Target, the quinol monooxygenase YgiN from Fodinibius: MKNSDLVIMTTAEAKPGKQKTVQQALRDVAKAARSQSGCIEYNVFRSAENPAVTVNFERWGSKEERDTFLASEDVKKFASAVSDGFVESPQPVSYEILEEA

Starting binder, a nanobody: QLQLQESGPGLVKPSETLSLTCTVSGGSVLGLFYFWGWIRQPPGKGLEWIGHIFNNVATEYEPSLENRVTISVDTSKNQFSLKLSSVTAADTAVYYCARGITADYYDHRGQGTLVTVSS

Structure prediction before any mutation:
């Protein structure tokens, strides 16, 4: 893992009754992201303690490559398909590799 | 609780640039899958959509305004902004910033700020 890699973690919580739809869509976004040349890693984890809660772990070669993906029509269609399925908007948080800082 | 507050000059001279800022509290402009938008209401008329930014990277503007509008995000201040260039009296309106869940629907809106274009 390079120090220049962009590392993003995003927590999301599905509304009651929306868990299946939202979490399937998050898996679909992960598949679409992995096909992008700048995507190094994209994993979705579900909380063992609260199955409505997920965390996305992302690693990208650059911010520009991630921004291109996020602006894509496929991501817009995904967002529209999920509609109001999140308790709150998922907020991405940037991280740095502690071991190599 | 998510809150949106417009700020900026209330008076702008013709041909100049109207510049407004929306300060977001109780939430983040970096929140994924939200549309951060601007709408306006000219005196005696209905609401008009100006444009929005999606995922902090993708802008979409009303076609008739496209050449004059810029919407941008300042993540360090948790704000997003509107610049509308070359204004005329027709741009006099109450301007609102808003958040949408889809491209077609805003679920939160600021209280609005009147901008008058006058010499």
């Amino acid at each position: 893992m390079k120090n220049s890699d962009l590392v993003i973690m995003t927590t999301a919580e599905a509304k009651p009754g929306k868990q299946k739809t939202v979490q399937q869509a998050l898996r679909d976004v992960a598949k679409a992201a992995r096909s992008q040349s700048g995507c190094i890693e994209y994993n979705v984890f579900r909380s063992a303690e609260n199955p409505a809660v997920t965390v996305n772990f992302e690693r990208w070669g650059s911010k520009e490559e991630r921004d291109t993906f996020l602006a894509s029509e496929d991501v817009k269609k995904f967002a529209s398909a999920v509609s109001d399925g999140f308790v709150e908007s998922p907020q991405p948080v940037s991280y740095e590799i502690l071991e190599e800082a | 609780q998510l809150q949106l507050q417009e700020s900026g000059p209330g008076l702008v001279k013709p041909s100049e640039t109207l510049s407004l800022t929306c300060t977001v509290s109780g939430g983040s402009v970096l929140g994924l899958f939200y549309f951060w938008g601007w709408i306006r209401q000219p005196p005696g008329k209905g609401l008009e959509w100006i444009g929005h930014i999606f995922n902090n990277v993708a802008t979409e503007y009303e076609p008739s305004l496209e050449n004059r509008v810029t919407i941008s995000v300042d993540t360090s201040k948790n704000q997003f902004s509107l610049k509308l260039s070359s204004v005329t009296a027709a741009d006099t309106a109450v301007y609102y910033c808003a958040r949408g869940i889809t491209a077609d629907y805003y679920d939160h809106r600021g209280q609005g700020t009147l901008v008058t274009v006058s010499s």

The site spans a helical stretch of the target, R66 to S80, and the following loop, S83 to P92, with strand residues T10, Y42 and N56 nearby. Initially, the binder's CDR1 meets both the loop and the helical stretch, while CDR2 lies along the helical part. Numbering is sequential along each chain and follows no antibody scheme. All structures and outcomes here come from computation, not measurement.

Problem: How do V57M and A58D in CDR2 affect the starting design?

Solution: The variant ranks lower. Binder V57 originally rests against target D67 and L70, and binder A58 against target A71. The variant cannot be placed reliably, so its contacts are unknown and neither mutation can be singled out.

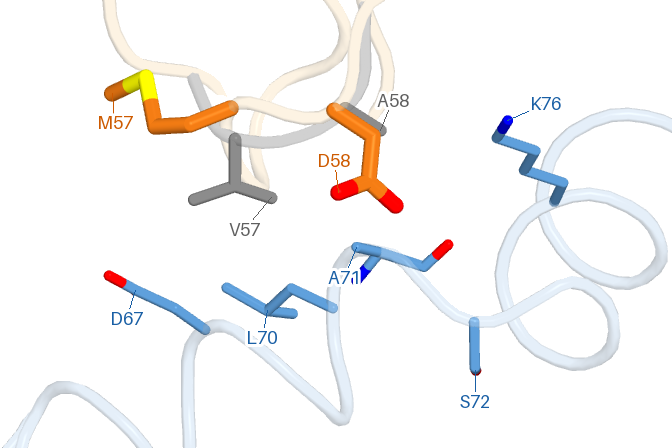
V57M and A58D laid onto the earlier pose near target D67, L70 and A71, with old side chains gray, new ones orange and target residues blue. Here and below, any dashes link polar atoms that lie close in one sampled model; a bond that most other predictions lack is treated as absent in the text.

Problem: What happens with N55W in CDR2 and I101P in CDR3?

Solution: This pair underperforms the start in silico. Binder N55 hydrogen-bonds to the backbone of target L70, while binder I101 grazes target S83 and D84. The new binding mode is uncertain, but tryptophan may not fit the asparagine's place, and proline may constrain CDR3.

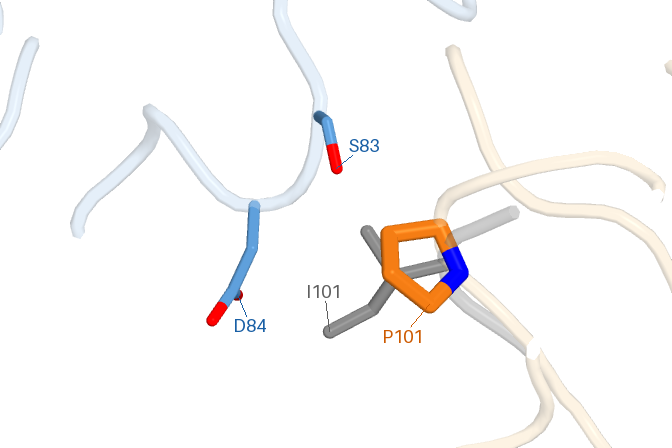
I101P beside target S83 and D84.

Problem: Does T102H in CDR3 make a difference?

Solution: The ranking is about the same, and the start remains the running best. Threonine has no persistent target contact, and histidine only brushes target S80, apparently too lightly to matter.

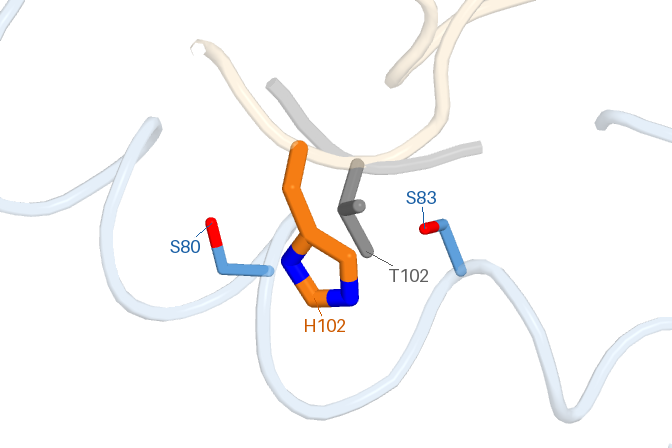
T102H near target S80 and S83.

Problem: How does F33I in CDR1 fare?

Solution: Computed binding is essentially unchanged, so F33 stays. Isoleucine keeps target F78, A79 and F86, exchanging contact with V75 and P90 for V82. This nonpolar patch seems to accept a branched hydrophobic side chain as well as a ring.

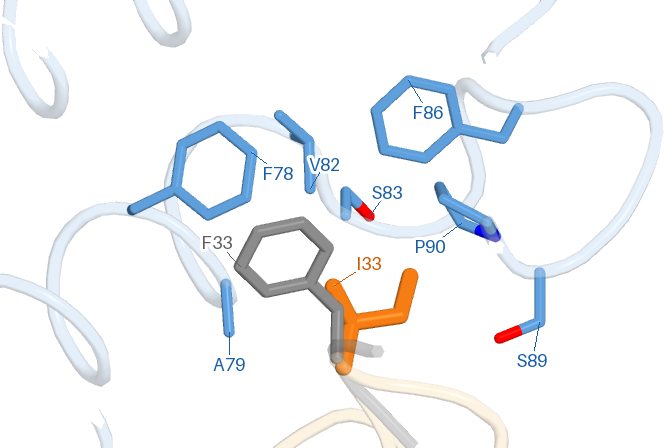
F33I among target F78, A79, V82 and F86.

Problem: What does L30N in CDR1 do?

Solution: Computed binding goes up sharply, and this variant becomes the running best. Leucine skims target P90 and P92, and asparagine skims only P92, so the contacts do not explain the gain. A polar residue may simply suit this peripheral position.

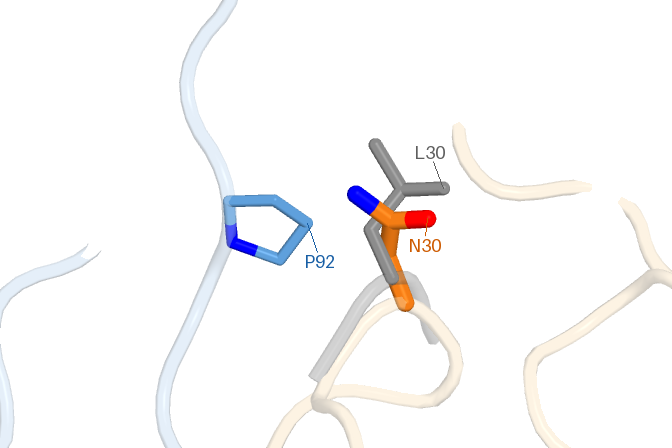
L30N beside target P92.

Problem: With N30 in place, how do V57G and T102S compare?

Solution: They are strongly disfavored by the calculation. In the running best, V57 lies against target D67, L70 and A71, and binder T102 now meets target S80. Both mutations trim side chains and plausibly remove packing, though no dependable arrangement emerges to confirm it.

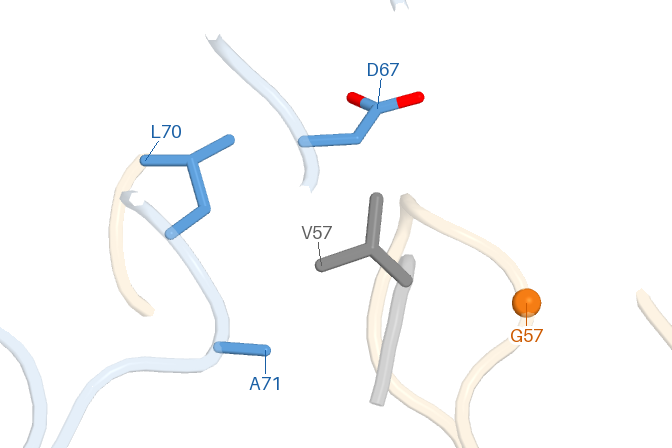
V57G near target D67, L70 and A71.

Problem: What follows from combining F33Y with I101W?

Solution: The variant outperforms the running best in silico, and both mutations are carried forward. Binder Y33 retains target V75, A79, F86 and P90 and adds F78. Binder W101 reaches target S83 as well as the D84 that isoleucine meets. Broader aromatic contact may help, but this variant cannot apportion the credit.

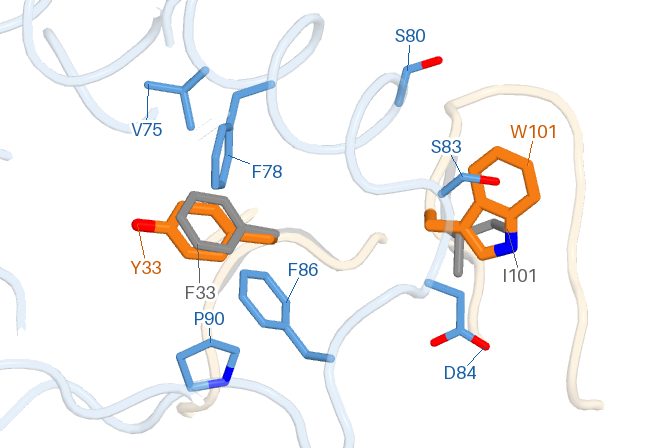
F33Y and I101W with target V75, F78, S83, D84 and F86.

Problem: How does the design respond to S28G and G31D in CDR1?

Solution: It ranks far lower. Glycine removes binder S28's hydrogen bond to target Q91, while D31, replacing a glycine with only glancing contacts, bonds to target S89 and Q91. Binder Y34 switches its hydrogen bond from target D84 to S89, binder Y33 leaves target F86, and binder R99 loses its salt bridge with target D84. The new bonds apparently do not repay the wider rearrangement.

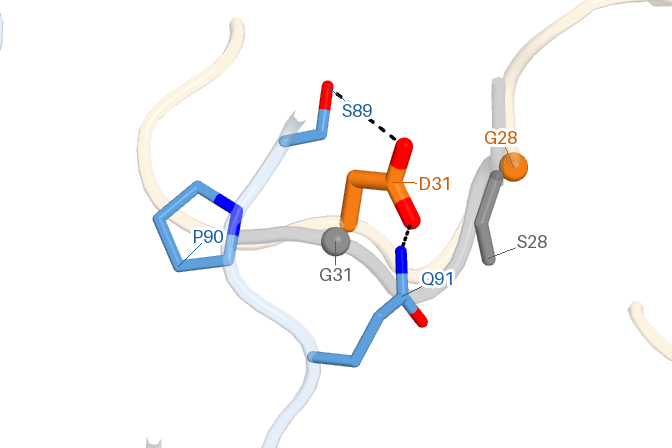
S28G and G31D beside target S89, P90 and Q91.

Problem: What is the effect of adding positive charge through V57K and D107R?

Solution: The pair is expected to reduce affinity greatly. Binder D107 sits near the like-charged target D84, so reversing its charge looks reasonable, but the variant has no trustworthy placement. Disturbing the valine's fit against target D67, L70 and A71 may outweigh any benefit.

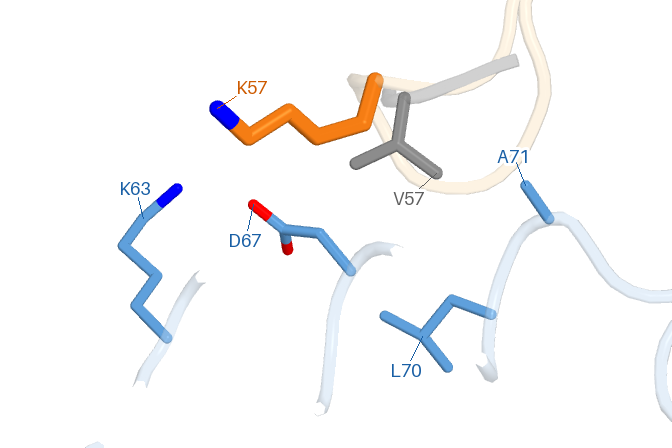
V57K with target K63, D67, L70 and A71.

Problem: Where do Y33D and T102M rank?

Solution: They rank far below the running best. Binder Y33 covers the hydrophobic patch around target F78 and F86, and binder T102 touches target S80. The new contacts cannot be assigned, but burying a charged aspartate among nonpolar residues would probably be costly.

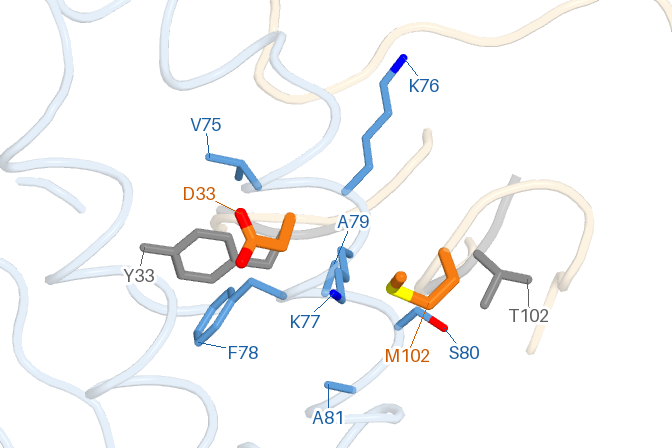
Y33D and T102M laid onto the earlier pose, near target V75, F78, A79 and S80.

Problem: What does N55I do on its own?

Solution: Computed binding goes down steeply, and the binder's placement becomes uncertain. An isoleucine side chain cannot reproduce asparagine's hydrogen bond to the backbone of target L70, which suggests that this polar contact matters.

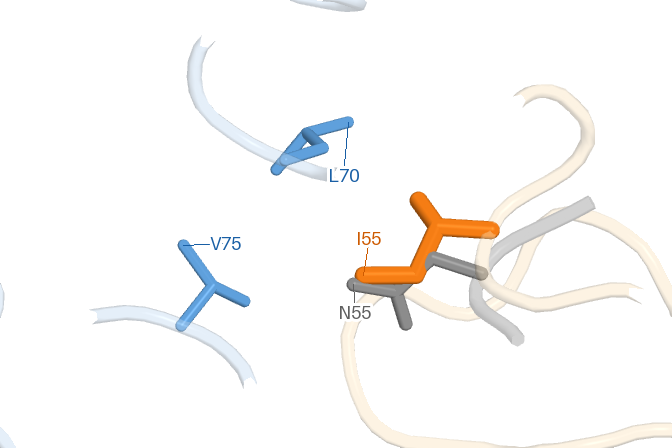
N55I beside target L70 and V75.

Problem: How do Y34L and F35Y in CDR1 fare together?

Solution: They are favored by the calculation and join the running best. Binder L34 keeps contact with target S89 but gives up tyrosine's hydrogen bond to target D84, and binder Y35 touches target K76 more lightly than phenylalanine does. The salt bridge from binder R99 to target D84 also disappears. Meanwhile, binder W101 gains target F86 and S89, and binder N55 settles against target L70, so closer packing elsewhere may outweigh the polar losses.

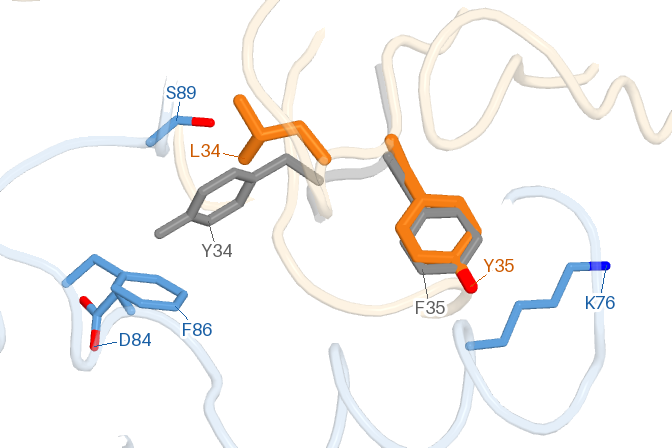
Y34L and F35Y with target K76, D84, F86 and S89.

Problem: What comes of Y33R with L34I?

Solution: The variant underperforms by a wide margin in silico. Isoleucine still meets target S89, but arginine keeps only target F78 and A79, losing V75, F86 and P90. Binder W101 also loses target F86, although binder L32 gains target T10. Charge in the hydrophobic patch is again a likely cause.

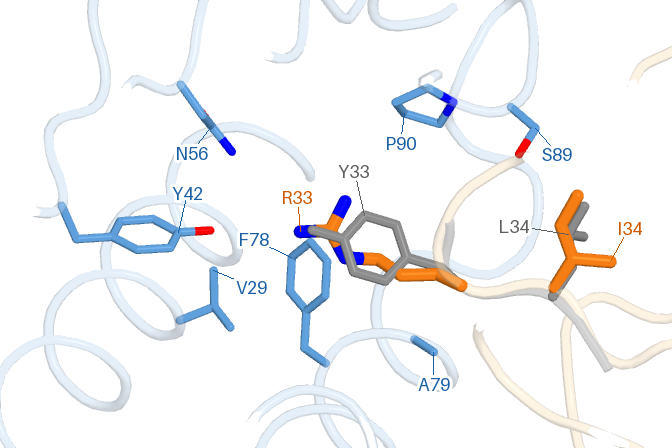
Y33R and L34I near target F78, A79, S89 and P90.

Problem: How do V57E and W101I change the prediction?

Solution: Expected affinity falls substantially. Binder E57 loses target L70 and puts a negative charge beside target D67. Binder I101 keeps target D84 but lacks tryptophan's reach to S83, F86 and S89. Either change could hurt, even though binder D107 no longer sits close to target D84.

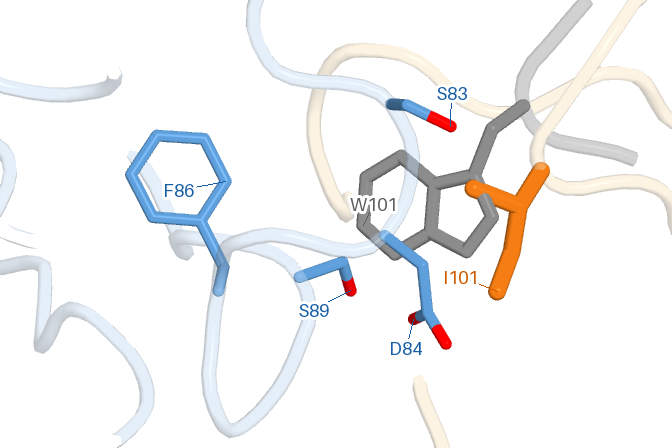
W101I with target S83, D84, F86 and S89.

Problem: What happens when Y33F restores the original ring?

Solution: The two designs rank about level, and Y33 is retained. Phenylalanine keeps target V75, A79, F86 and P90 but not F78, and binder D107's close approach to target D84 disappears. The hydroxyl seems dispensable, pointing to W101 as the likelier source of the earlier joint gain.

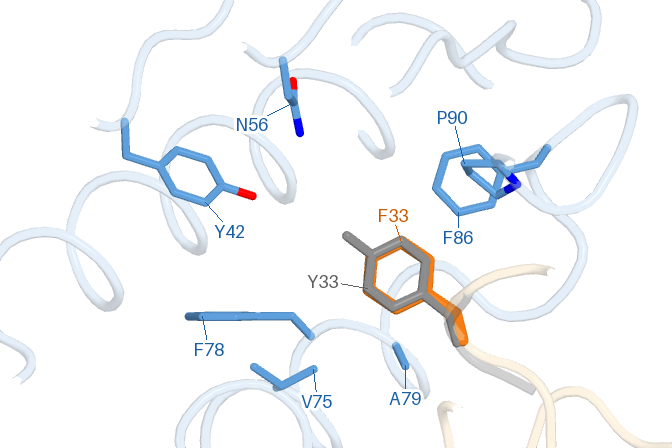
Y33F among target V75, F78, A79, F86 and P90.

Problem: How does F54E in CDR2 compare?

Solution: The calculation strongly disfavors it. Phenylalanine lies across target V75, K76 and A79. With glutamate, the binder adopts a different pose, in which E54 forms a salt bridge with target R66 and touches P92. The ring therefore appears to help hold the original orientation.

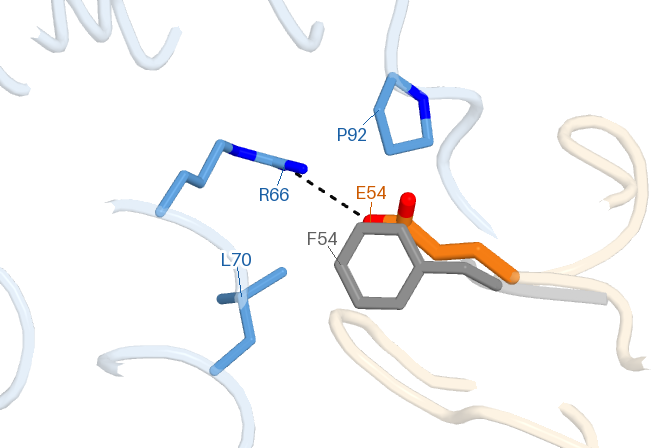
F54E with the old binder laid onto the new pose, near target R66, L70 and P92.

Problem: What does the similarly shaped replacement N55D do?

Solution: It is expected to reduce affinity. Aspartate loses the hydrogen bond to target L70 and only grazes L70 and V75; binder D107 also ceases to approach target D84. Asparagine's side chain can donate a hydrogen bond and aspartate's cannot, which probably explains the drop.

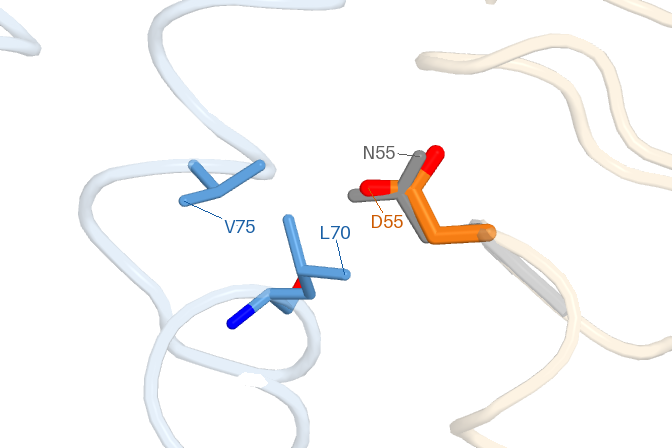
N55D beside target L70 and V75.

Problem: What results from L32Q with A58W?

Solution: The variant ranks much lower. Binder Q32 preserves the backbone hydrogen bond with target P90 and contact with P92, adding a bond to target R66. Binder W58 keeps target A71 and adds K76, while binder Y33 loses target F78. These contacts do not clearly explain so large a loss, though burying an amide or accommodating a bulky ring could contribute.

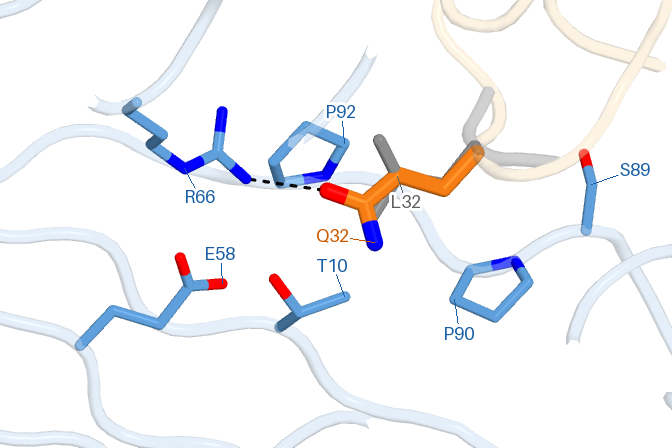
L32Q near target R66, P90 and P92.

The best design overall carries L30N, F33Y, Y34L, F35Y and I101W. It ranks far above the start, and its interface is predicted with confidence.

Its sequence is: QLQLQESGPGLVKPSETLSLTCTVSGGSVNGLYLYWGWIRQPPGKGLEWIGHIFNNVATEYEPSLENRVTISVDTSKNQFSLKLSSVTAADTAVYYCARGWTADYYDHRGQGTLVTVSS

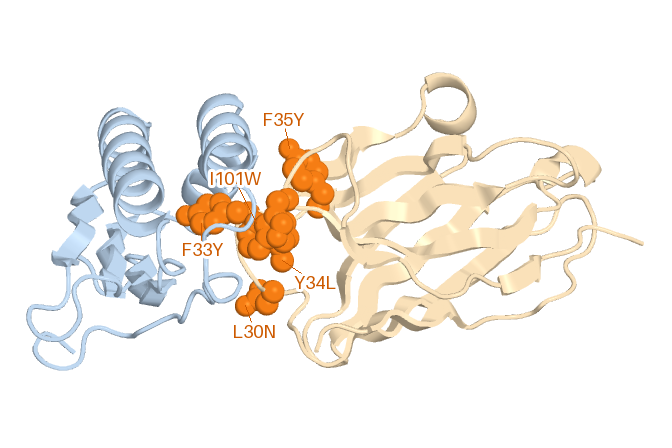
The whole final complex, with the target pale blue, the binder pale orange and side chains that differ from the start as orange spheres.

Against this target, the predictions favor hydrophobic coverage supported by well-placed hydrogen bonds. Binder position 33 needs a largely nonpolar side chain for the patch around target A79 and F86: phenylalanine, tyrosine and isoleucine all serve where tried, whereas variants with a charge there rank far lower. Along the helical stretch, the favored binder residues are an aromatic F54, an N55 that bonds to the backbone of target L70, and compact V57 and A58, although these last two are changed only in paired mutations.

Along the target loop, the favored design spreads binder W101 over target S83, D84, F86 and S89, and rests binder L34 against target S89. It keeps the hydrogen bonds from binder S28 to target Q91 and from the binder L32 backbone to target P90. At binder position 30, asparagine is strongly preferred to leucine despite making little contact.

The predictions argue against putting charges on the nonpolar patches, replacing the binder's N55 amide, or trading established packing for an extra hydrogen bond or salt bridge.